The target was a bacterial NifU family protein.

Target sequence: MSDLVQIVAEPTPNPNSMKFSWGSPVLDEGGPFDFPNAAAAEKSSPLAARIFRQNGVLGVFIARDFVSVTRHPGVGWEGLQGGIADVLREHVASGEAAVSAEAVTAPPAADPGDIESRIRAILDRDIRPAVAMDGGDIQFVGYNAGVVMLQMKGSCSGCPSSTATLKMGVENRLRQEIPEITEVLAMM

Starting minibinder: SYSLELKRALLKFAKELGIPEDKYDKINSPDLYKKEGLKPPESKEDMRKYYRVFVKYVNEYFANQ

Structure prediction before any mutation:
């Protein structure tokens, strides 16, 4: 019997975002990775680059266990979803890595003791995958005086109730590991 | 000083948010802070008050795009 993988596509609270998974890891190590455009994808992820070649893709997010795609609002999911699923099936069949080894092992730009580097690590590890379950993303804007500033992107910026819940969850998670943090502020 | 640190941080945040330089005065200006009753910061808590106001105006900026 052929072992064709089943791509599961799930709608998100944002109608412009769709989550794709297939029951096994997308990433073996590293991540999650956010690709806000095709140029970023071409540098770091053959998989994301192929997804961007579908008409109407504005963003690709790759987490350990899923891929999320953000569409242009004027493009329907009907044909786009099928094209993305085909790319994902080909990817799984190829056995190739979703992101380049260079992206996984890129030299750290920041001192490990730097509080911003610690914040980014927690966000990338624990928060961004969960945000992408709603088809969204967060961007670390900065840190100062005990305050972490984040920007909500994708479906999260268009879903105010999700934003409030996410801000509280991020704040609790960050403060658990970095007690110096007093507050998380989230911008739409 | 706290005022200088605050100004640097807010400009860095605006840049990271991708706000064009010709729009910075819509989200980060002395007139906005005076309108909100903010005085020059003398503590980290004073700076946090500025950050909460900054978020208000950033959200308004993006809502109007």

All structures and effects on binding described here were computed, not measured.

## Design 1: Y51I

Y51I, in binder helix 4, was predicted to be neutral, so the starting sequence remained the parent. Tyr51 had hydrogen-bonded to the target's Asn144 and rested against Asn144, Val147 and Met149. Isoleucine kept that packing without the hydrogen bond, suggesting that the hydroxyl was dispensable here.

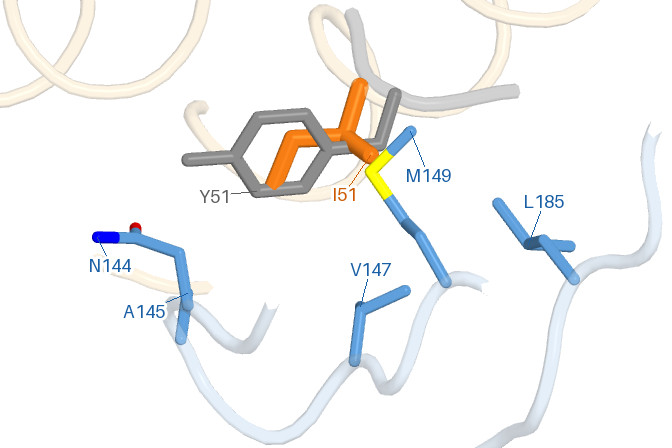
Y51I, with the old side chain in gray, the new one in orange, and target residues including Asn144, Val147 and Met149 in blue. Only one of the repeated predictions is pictured each time, with dashes for its possible hydrogen bonds; the text goes by what most predictions agree on, which may be fewer bonds.

## Design 2: R52Q

The modelled interaction got weaker with R52Q in helix 4, and the mutation was dropped. Glutamine still touched the target's Leu185, but arginine's salt bridge to target Glu183 became a hydrogen bond. Binder Arg48 also lost its bond to the backbone of target Ala145. A positive charge probably suited this acidic spot better.

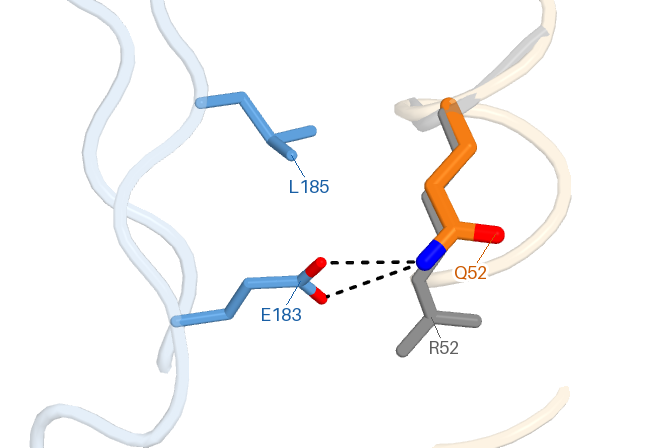
R52Q beside target Glu183 and Leu185.

## Design 3: V55A

V55A was predicted to strengthen binding, and this design became the parent. Alanine met the same target residues as valine, Leu185 and Met187, so the contacts did not explain the gain. The smaller side chain may have let helix 4 sit more comfortably on the target's strand, and alanine is also a better helix former.

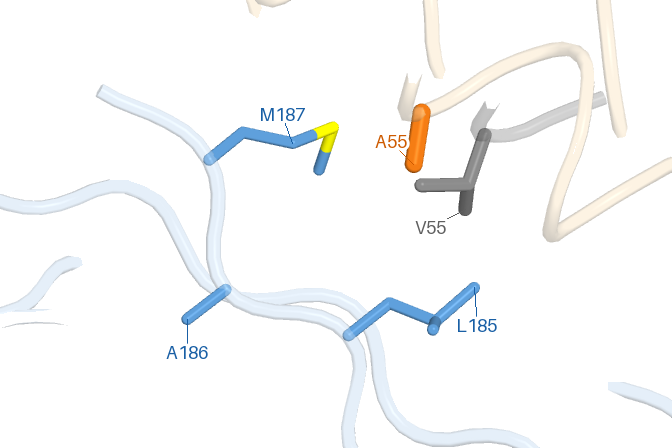
V55A with target Leu185, Ala186 and Met187.

## Design 4: L17F

L17F, in helix 1, was predicted to be strongly deleterious and was not kept. Like leucine, phenylalanine lay against the target's Val141, Gln151 and Met187, but neighbouring binder Glu16 lost its backbone hydrogen bond to target Gln139. The bulkier ring may have nudged the helix, though the contacts changed little for so large an effect.

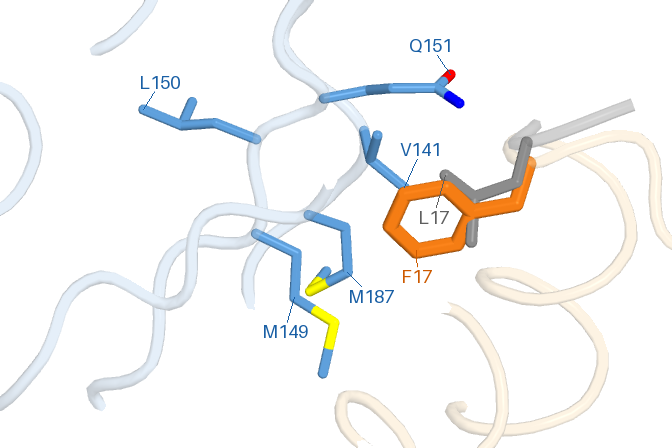
L17F among target Val141, Gln151 and Met187.

## Design 5: M47Q

M47Q in helix 4 was predicted to weaken binding, leaving the parent unchanged. Methionine had leaned on the target's Ala145, whereas the more polar glutamine only grazed Asn144 and Ala145. Hydrogen bonds from binder Glu5 and Arg48 to those target residues also disappeared, hinting at a looser fit around this turn.

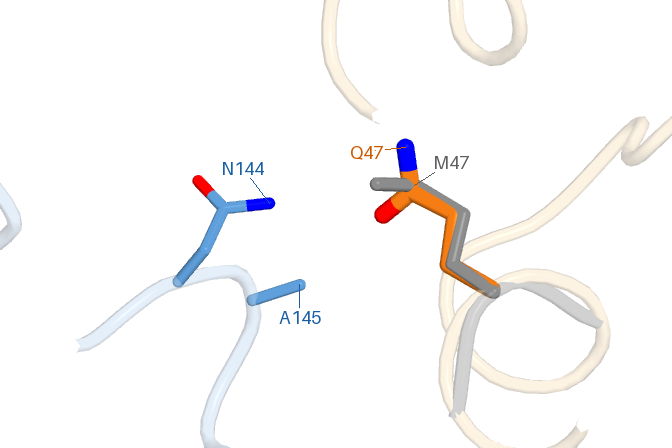
M47Q near target Asn144 and Ala145.

## Design 6: E16D and F62L

Together, E16D and F62L were predicted to be harmful, and neither was retained. In helix 1, the shorter Asp16 lost the backbone hydrogen bond to target Gln139 and hardly reached target Val141. In helix 4, Leu62 preserved phenylalanine's contact with target Met188. The salt bridge from binder Lys12 to target Glu116 broke too. The losses clustered in helix 1, but neither mutation was tested alone.

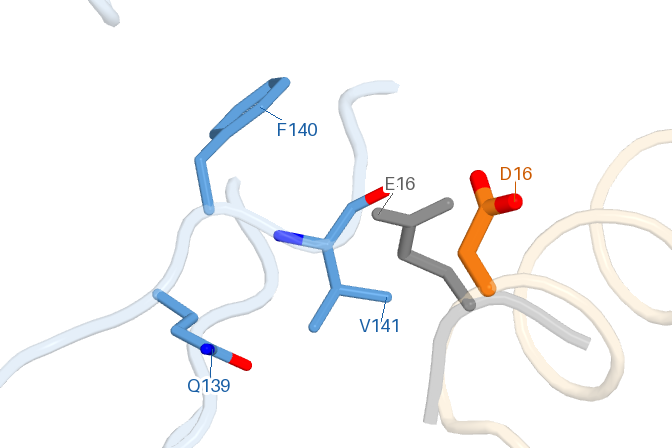
E16D alongside target Gln139, Phe140 and Val141.

## Design 7: A9Q and Y51M

Pairing A9Q with Y51M made the modelled interaction weaker, so the parent stood. In helix 1, Gln9 hydrogen-bonded to the target's Asn144, which alanine had simply touched. Met51 kept tyrosine's packing on target Asn144 and Val147, but both it and binder Glu5 no longer hydrogen-bonded to Asn144. The binder's Lys12 salt bridge also went. The new bond apparently did not offset these losses.

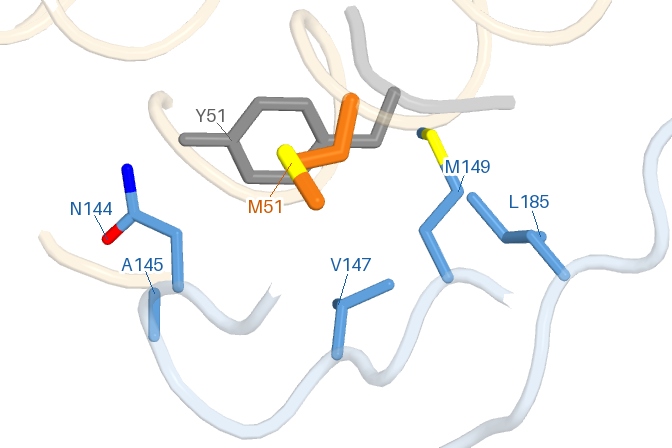
Y51M with target Asn144, Val147 and Met149.

## Design 8: F13K

F13K was predicted to weaken binding greatly and was discarded. From helix 1, Phe13 had covered the target's Val141, Gly142 and Met149. With lysine, the binder could not be placed reliably. Glycine leaves an open patch on a strand that a flat ring can cover, and burying a charge there was probably costly.

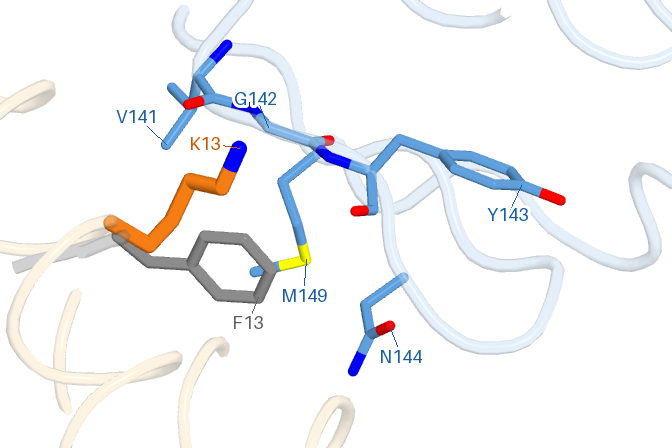
F13K laid onto the parent's pose, by target Val141, Gly142 and Met149.

## Design 9: L17H and E60I

The combination of L17H and E60I was predicted to be beneficial, and both joined V55A in the new parent. His17 kept leucine's contacts with the target's Val141, Gln151 and Met187 while adding hydrogen bonds to Gln151 and the Met188 backbone. Position 60, in helix 4, made no consistent target contact before or after. Histidine's compact, polar ring was thus the likelier contributor, although no design separated the two mutations.

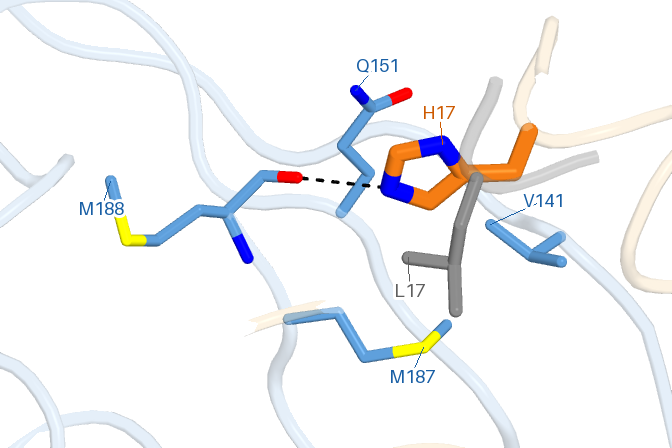
L17H among target Val141, Gln151, Met187 and Met188.

## Design 10: A9F and F54I

With A9F and F54I, the modelled interaction became much weaker, and the pair was rejected. Binder Ala9 had sat against target Asn144, and Phe54 in helix 4 against target Met149 and Met187. No dependable arrangement emerged for the variant. Crowding at position 9, loss of the ring at 54, or both could have been responsible.

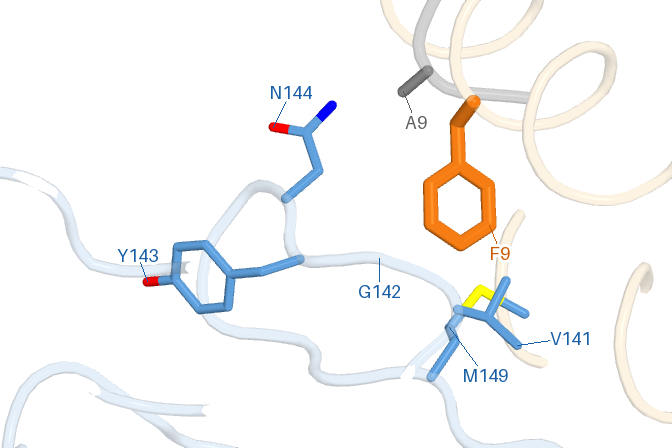
A9F near target Gly142, Tyr143 and Asn144.

## Design 11: M47A and R52T

M47A plus R52T was predicted to be very harmful and was not carried forward. In the parent, Met47 only brushed the target, while Arg52 paired with target Glu183 and lay along Leu185. The variant's placement was too uncertain to interpret. Losing that salt bridge would fit the R52Q result, but M47A may also have contributed.

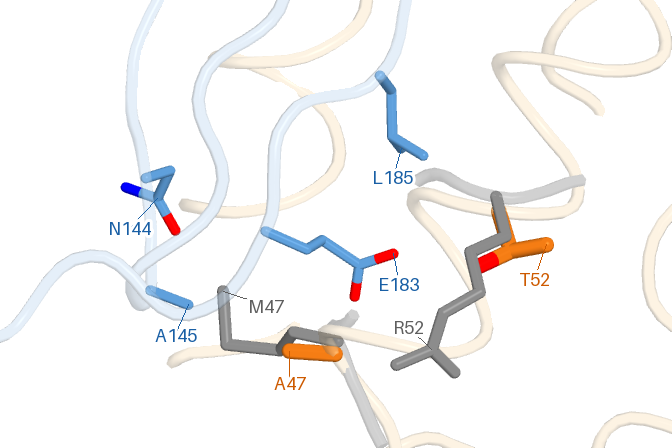
R52T and M47A overlaid on the parent's pose, with target Asn144, Ala145, Glu183 and Leu185.

## Design 12: A55L

A55L was predicted to weaken binding sharply, so alanine stayed. Ala55 had nestled against the target's Leu185 and Met187, and leucine gave no trustworthy complex. With alanine favored over both valine and leucine, the simplest reading was that little room existed between helix and strand.

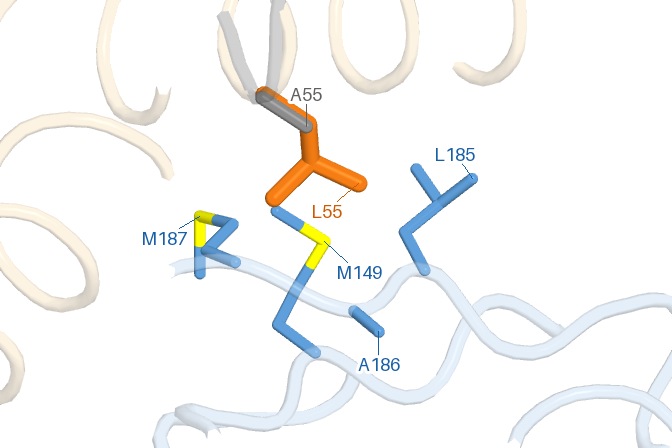
A55L superimposed on the parent's pose, facing target Leu185, Ala186 and Met187.

## Design 13: F13V and E16D

A large loss in predicted binding followed F13V with E16D, and the parent was kept. Phe13 had spanned the target's Val141, Gly142, Tyr143 and Met149, and binder Glu16 had touched Val141. The new contacts could not be assigned with confidence. Both replacements were shorter and probably covered less of the strand, though their shares of the effect were unknown.

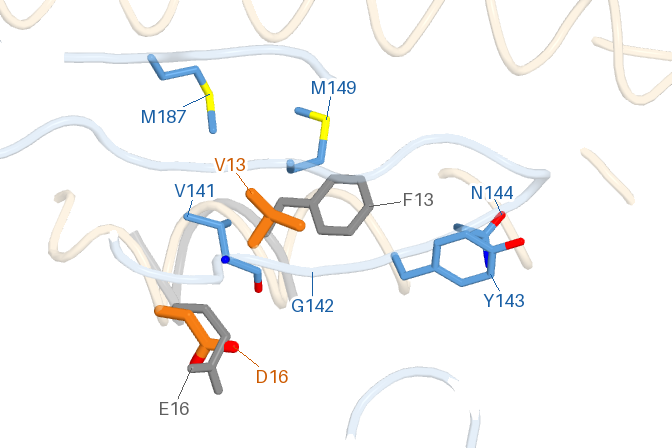
F13V and E16D laid onto the parent's pose, over target Val141, Gly142, Tyr143 and Met149.

## Design 14: E16Y

E16Y was predicted to be highly deleterious and was set aside. Glu16 had only rested on the target's Val141, yet tyrosine left the binder without a well-defined position. That modest contact did not explain the size of the effect; added bulk or lost charge may have mattered.

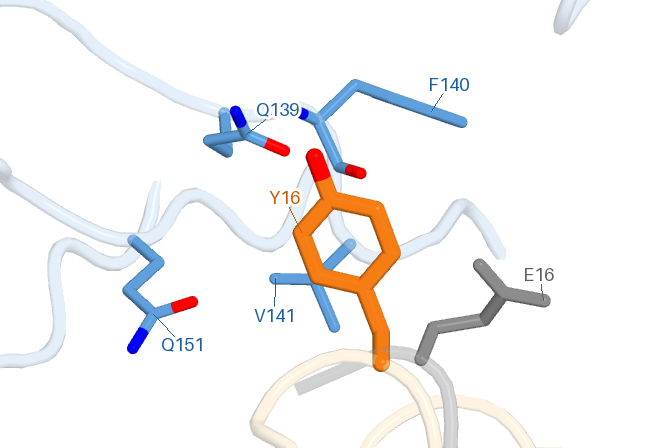
E16Y overlaid on the parent's pose, near target Gln139, Val141 and Gln151.

## Design 15: F54H

The modelled interaction got far weaker with F54H, which was not adopted. Phe54 had contacted the target's Met149 and Met187, and no reliable binding geometry was found with histidine. Methionines pack well against nonpolar aromatic rings, so a smaller, more polar ring was plausibly a poor substitute.

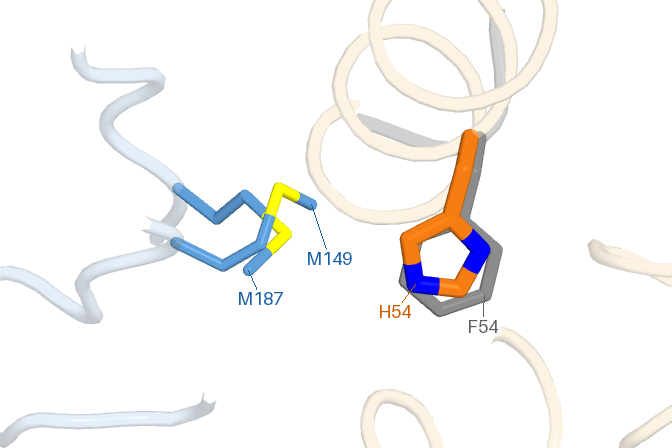
F54H placed on the parent's pose, beside target Met149 and Met187.

## Design 16: E16R and Y51I

E16R with Y51I was predicted to be strongly harmful, and both were dropped. Arg16 traded packing on the target's Val141 for a bond to its backbone and a salt bridge with target Glu116, but came close to the positive target Arg120. Ile51 again packed without hydrogen-bonding to target Asn144. Binder Glu5 and His17 lost their bonds to target Asn144 and Gln151, respectively. Since Y51I alone had been neutral, albeit in an earlier parent, E16R was the likelier cause.

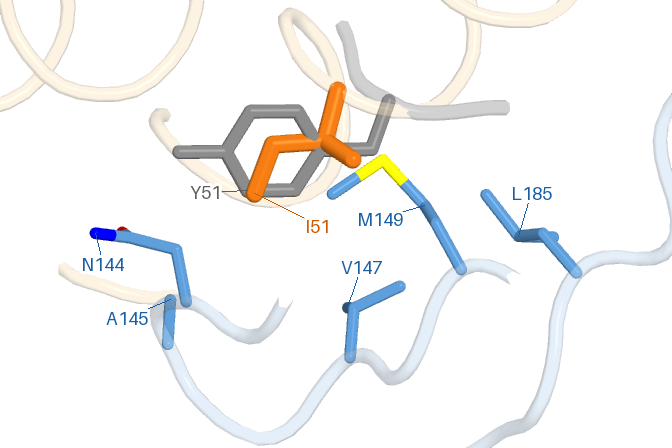
Y51I against target Asn144, Val147 and Met149.

## Design 17: F13L

F13L was predicted to weaken binding severely, and the parent was retained. Phenylalanine had lain across the target's Val141, Gly142, Tyr143 and Met149, whereas leucine yielded no convincing placement. Hydrophobicity alone therefore seemed insufficient. A need for the flat ring would also fit the lysine and valine variants.

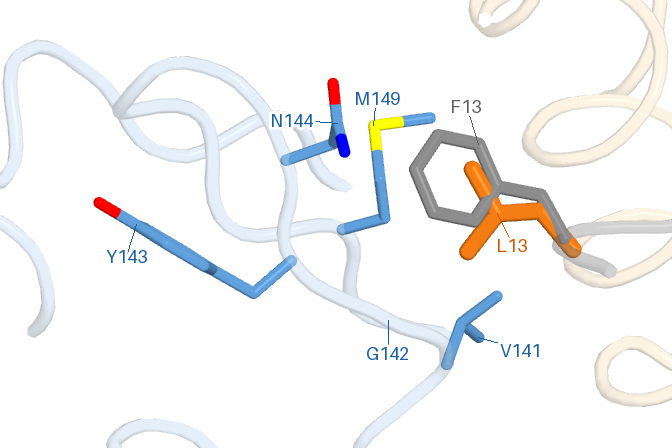
F13L superimposed on the parent's pose, over target Val141, Gly142, Tyr143 and Met149.

## What the target wants from a binder

The best was design 9, carrying L17H, V55A and E60I. It had a confidently modelled interface and was predicted to bind much more strongly than the start.

Final sequence: SYSLELKRALLKFAKEHGIPEDKYDKINSPDLYKKEGLKPPESKEDMRKYYRVFAKYVNIYFANQ

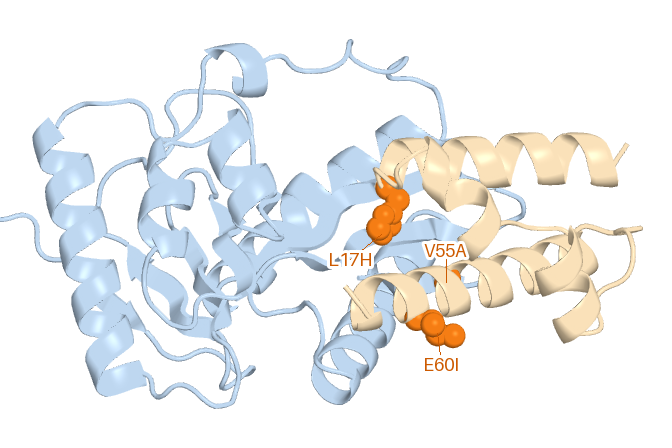
The whole final complex, with the target in pale blue, the binder in pale orange and the mutated side chains as orange spheres.

The predictions favor helices 1 and 4 lying across the target's largely nonpolar strands. They prefer phenylalanine at binder position 13, over target Gly142, and at 54, against target Met149 and Met187. Position 55 does best with a small alanine, facing target Leu185 and Met187.

Around that core, they favor binder Arg52 opposite target Glu183, Glu16 beside target Val141, and methionine over glutamine at 47. Binder His17, which both packs and hydrogen-bonds near target Gln151, is probably helpful, though it was only tried with E60I. Position 51 tolerated isoleucine in the starting design.

The predictions argue against replacing either core phenylalanine, enlarging position 55, putting phenylalanine at 17, swapping out Glu16, or removing the positive charge at 52.